# Editing a nanobody against a bacterial DUF4326 domain-containing protein

The target, a bacterial DUF4326 domain-containing protein: MGLMDGTPPQRIQRRRVKGWQLPEGAIIVTRPTRWGNPFEVGAMVQQFPGGYAKPYEGSRPPGVYPGDADRPGGYEIRPVADRADAVGLFRAHLLRYPALLIPPIRQHLHGRDLACWCPLTDAYGNPVPCHADVLLRVAAGEEP

The starting nanobody, numbered sequentially: EVQLVESGGGLVQAGGSLRLSCVASGITFSPHTLAWYRQPPGNERDWVATIVGSSTTYADSVKGRFTVSRDNAKNTLYLQMNSLEPEDTATYYCWDNYSFIWGQGTLVTVSS

All structures here were computer-generated, and the effects on binding were predicted from them rather than measured.

## The CDR loops and the target's Glu76 and Arg78

The first step put aspartate in place of the nanobody's Thr33 and phenylalanine in place of its Tyr98. Together they were predicted to be severely damaging. In CDR1, Thr33 had rested against target Arg78. In CDR3, Tyr98 had lain against target Gly50 and Gly51, sharing a backbone hydrogen bond with Gly50. Aspartate might seem a natural partner for arginine, but the variant had no reliable binding position, and neither edit could be blamed alone.

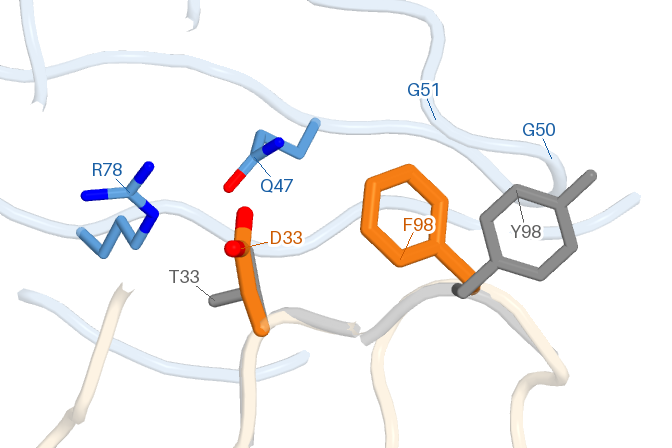
Aspartate in place of Thr33 and phenylalanine in place of Tyr98, overlaid on the earlier pose, with old side chains gray, new ones orange, and target Gln47, Gly50, Gly51 and Arg78 blue. These views use one predicted model apiece and draw its polar contacts as dashes; the text goes by what most predictions agree on, which may be fewer bonds.

With asparagine in place of Val52 and histidine in place of Asn97, the nanobody was expected to be a much weaker binder. Val52, in CDR2, had touched Asp85 on a target helix, while Asn97, in CDR3, had met target Gln47 and hydrogen-bonded to Glu76. Added polarity at one site or a bulkier ring at the other could explain why the complex became uncertain.

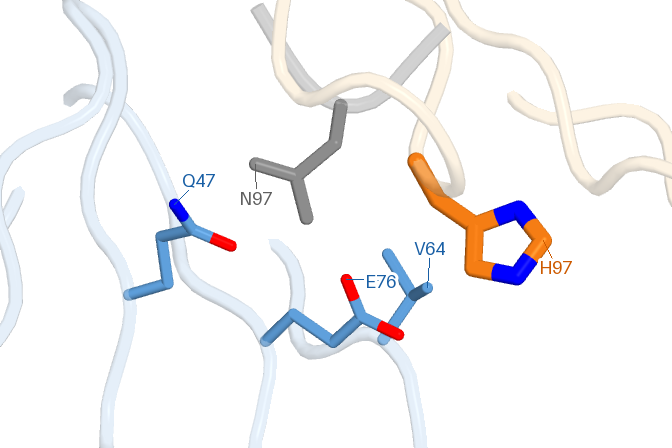
Histidine in place of Asn97, with target Gln47, Val64 and Glu76.

Serine in place of Thr33, on its own, was predicted to be highly damaging. Serine keeps threonine's hydroxyl and lacks only its methyl group, yet no convincing complex remained. That methyl may have supported the fit against target Arg78 or helped shape CDR1.

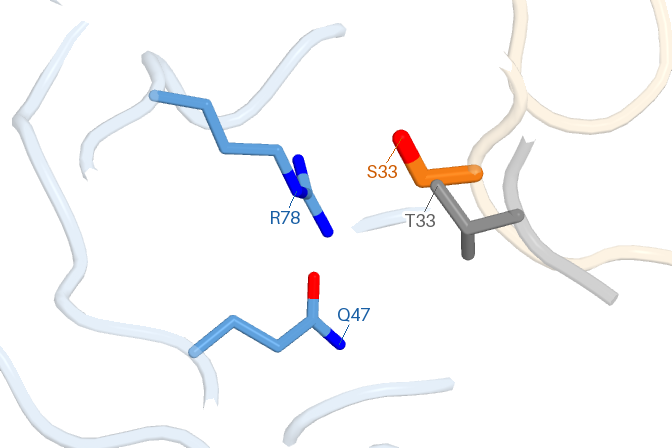
Serine in place of Thr33, with target Gln47 and Arg78.

Next came methionine in place of Phe100, giving what was expected to be a far weaker binder. This CDR3 ring had nestled among target Phe48, Pro49, Gly74 and Tyr75. Methionine is also hydrophobic, but its flexible chain probably could not replace a flat aromatic face, and the variant's placement was unreliable.

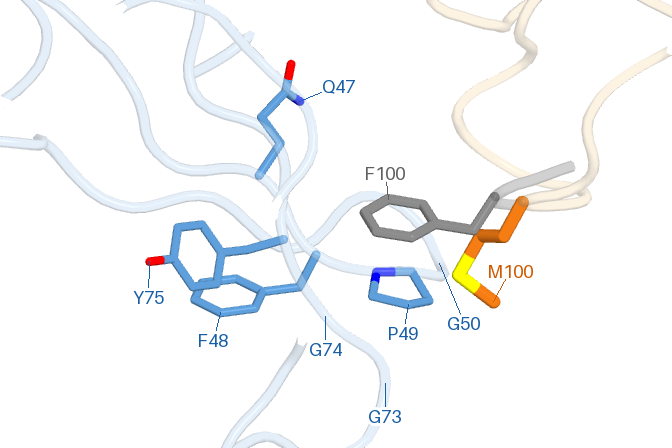
Methionine in place of Phe100, overlaid on the earlier pose near target Phe48, Pro49, Gly74 and Tyr75.

Serine in place of Asn97 was predicted to do heavy damage. The asparagine had reached both Gln47 and Glu76 on the target's strands. Serine can form hydrogen bonds too, but may have been too short here, although there was no trustworthy structure to confirm it.

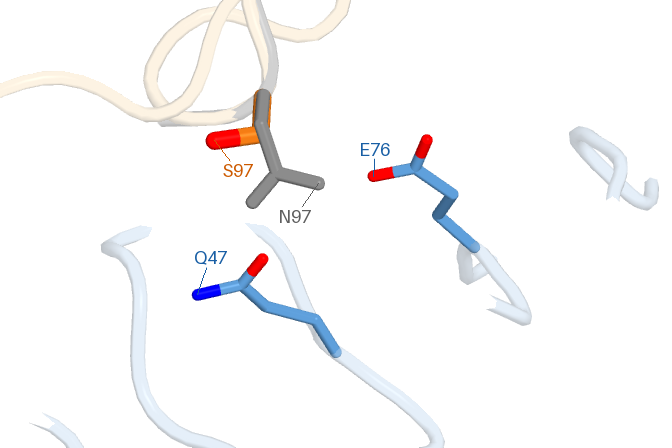
Serine in place of Asn97, with target Gln47 and Glu76.

The following step put valine in place of Ala35, in CDR1, and a much weaker binder was expected. Alanine had only grazed target Glu76. The variant found no clear docking position, which suggests that there was little room for a branched side chain.

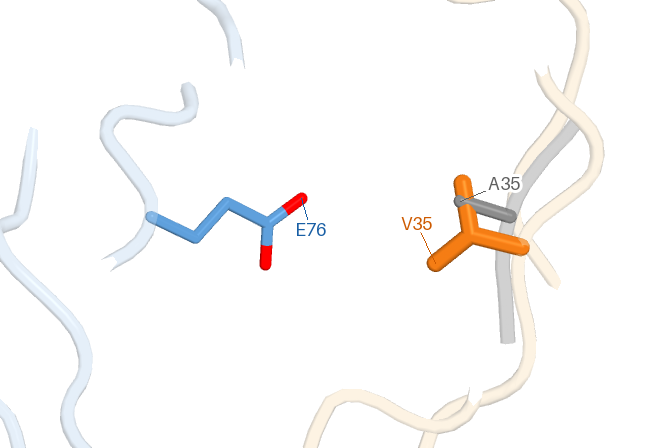
Valine in place of Ala35, with target Glu76.

Leucine in place of Ser55, combined with glutamate in place of Asn97, was predicted to be very damaging. Leucine lacks the hydroxyl with which Ser55, in CDR2, could hydrogen-bond to target Asp82. Glutamate brought a negative charge to a position that had bonded to the target's acidic Glu76. Either edit could have left the binding mode unresolved.

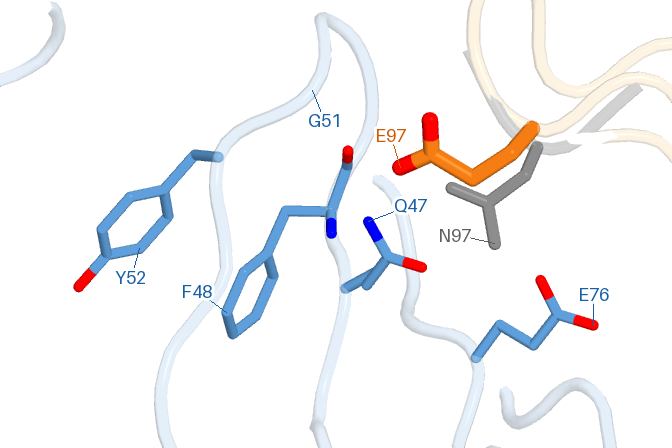
Glutamate in place of Asn97, overlaid on the earlier pose with target Gln47, Phe48, Gly51, Tyr52 and Glu76.

A nanobody with glutamate in place of Tyr98 was expected to bind far more weakly. Tyrosine's hydrogen bond to target Gly50 had used the backbone, which glutamate also has. The new charge may have disturbed CDR3, but with no dependable complex, the contacts did not settle the cause.

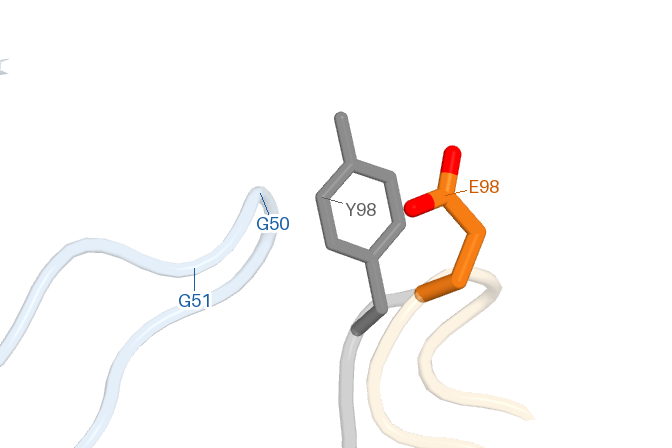
Glutamate in place of Tyr98, overlaid on the earlier pose with target Gly50 and Gly51.

For glutamine in place of Asn97, the predicted damage was again large. Glutamine carries the same amide one carbon farther out, yet the contacts with target Gln47 and Glu76 could no longer be modelled with confidence. Taken with the serine result, this suggested that the position needed a particular reach as well as polarity.

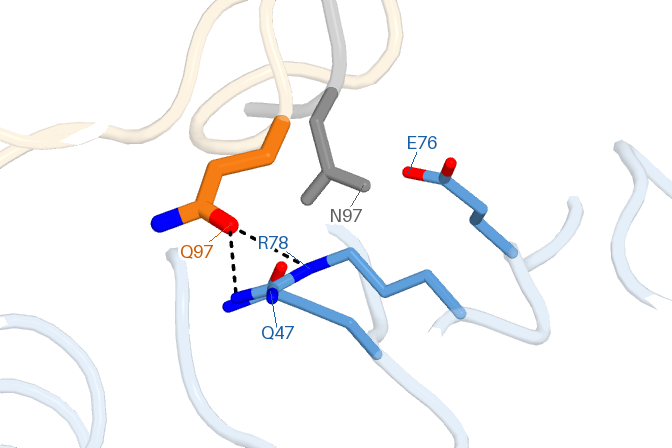
Glutamine in place of Asn97, with target Gln47, Glu76 and Arg78.

## CDR2 and the target from Arg78 to Asp85

Glutamate in place of Ser55 was predicted to be strongly damaging. A small hydrogen-bond partner for target Asp82 became a longer, acidic one, with target Asp85 also nearby. Repulsion between like charges is a plausible reason that no well-defined complex emerged.

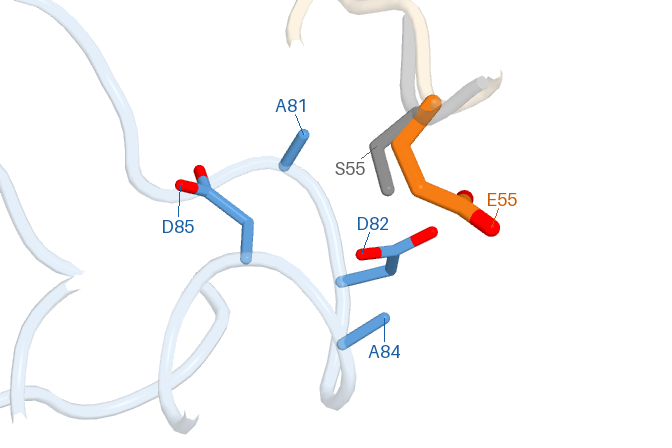
Glutamate in place of Ser55, overlaid on the earlier pose with target Ala81, Asp82, Ala84 and Asp85.

Putting phenylalanine in place of Thr50 was expected to give a weaker binder than the running best, still the starting design. Threonine had only brushed target Arg78, whereas the ring settled against it, and the nanobody's Ser55 gained close contact with target Asp82. However, the nanobody's Thr33 lost touch with Arg78, and its Thr57 came away from target Pro79 and Ala81. The larger side chain apparently made its contact at its neighbours' expense.

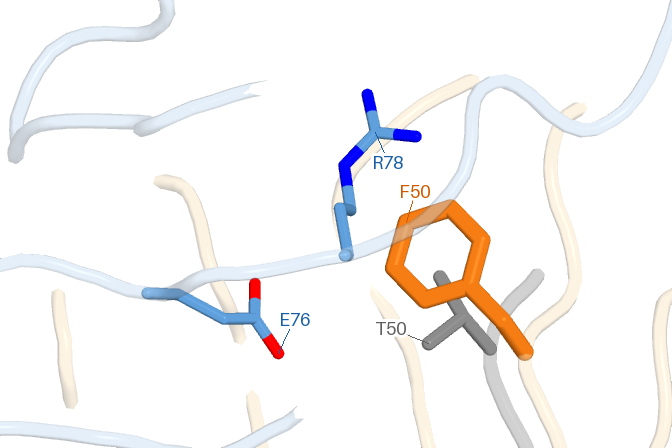
Phenylalanine in place of Thr50, with target Glu76 and Arg78.

Valine in place of Thr57 was predicted to be advantageous, and this design became the running best. Valine sat against target Pro79 and Ala81, just as threonine had. The side chains have nearly the same shape, but valine carries a methyl where threonine has a hydroxyl, which probably suited these nonpolar partners better.

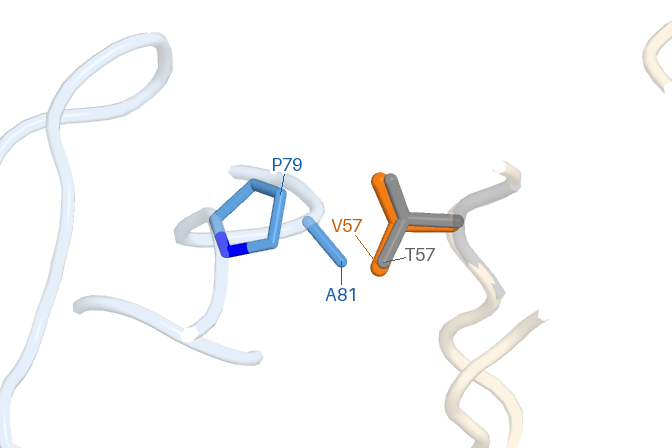
Valine in place of Thr57, with target Pro79 and Ala81.

## CDR3 and the edge of CDR1

On the Val57 design, the next step put glycine in place of Pro31 and glutamine in place of Tyr98. The result was expected to be a stronger binder, and both edits joined the running best. Position 31, in CDR1, had no persistent contact with the target before or after. Gln98 had none either, giving up tyrosine's contacts with target Gly50 and Gly51, so the contacts did not explain the gain. Glycine may have relaxed CDR1, or neutral glutamine may have suited CDR3, but neither edit was tested alone.

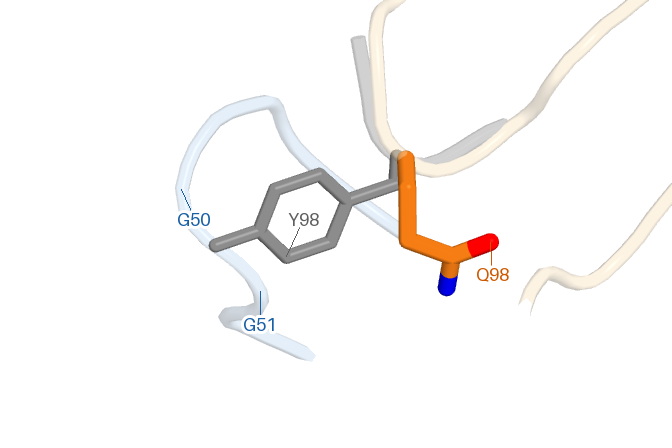
Glutamine in place of Tyr98, with target Gly50 and Gly51.

Threonine in place of Trp95 was predicted to be severely damaging to this new running best. The CDR3 tryptophan had pressed against target Val64 and Glu76 and hydrogen-bonded to the latter. Threonine probably offered too little surface and reach to do the same, and the variant could not be reliably placed.

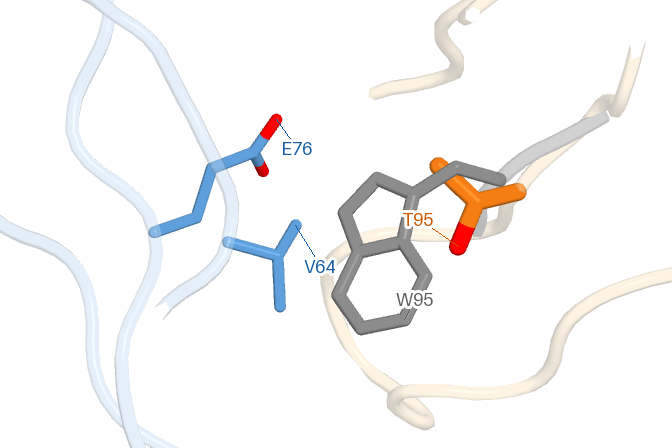
Threonine in place of Trp95, overlaid on the earlier pose with target Val64 and Glu76.

With asparagine in place of Ser99, a much weaker binder was expected, so the running best stood. Ser99 had made no lasting contact with the target, leaving no direct explanation for why the complex became doubtful. An effect on the shape of CDR3, next to the nanobody's Phe100, is one possibility.

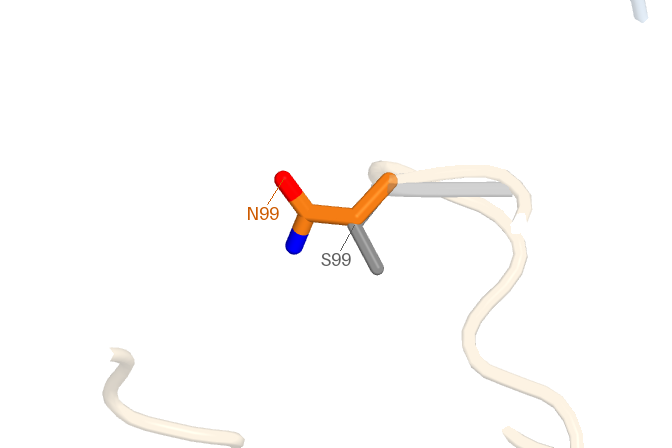
Asparagine in place of Ser99, overlaid on the earlier pose, with no target residue near enough to draw.

## The whole interface

The best design overall carried glycine in place of Pro31, valine in place of Thr57 and glutamine in place of Tyr98. It was expected to be a far stronger binder than the start, and its interface was modelled with confidence.

Its sequence: EVQLVESGGGLVQAGGSLRLSCVASGITFSGHTLAWYRQPPGNERDWVATIVGSSTVYADSVKGRFTVSRDNAKNTLYLQMNSLEPEDTATYYCWDNQSFIWGQGTLVTVSS

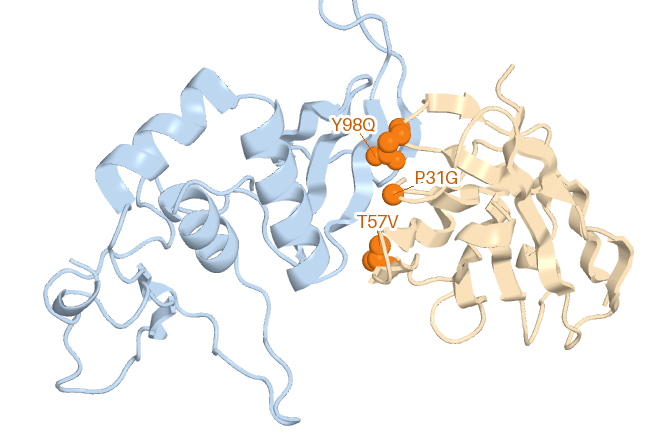
The final complex, with the target pale blue, the nanobody pale orange and the side chains that differ from the start as orange spheres.

The predictions favored a binder organized around target Glu76, with hydrogen bonds from the nanobody's framework Tyr37 and its CDR3 residues Trp95 and Asn97. Position 95 appeared to need a large ring, and position 97 a short, neutral amide, which in the final design also bonded to target Gln47. An aromatic ring at position 100 suited target Phe48, Pro49 and Tyr75. In the framework, Trp47 covered target Pro62 and Pro79, and Trp102 met target Val64, though no framework residue was edited.

Along the target from Arg78 to Asp85, the predictions preferred compact binder side chains: Thr33 and Thr50 against the arginine, Ser55 bonding to Asp82, and nonpolar Val57 on Pro79 and Ala81, with Val52 retained beside Asp85. Gly31 and Gln98 were favored as a pair, without steady contacts of their own. The predictions argued against extra bulk at binder positions 35 and 50, glutamate at 55 or 98, and even conservative-looking edits at 33, 97, 99 and 100.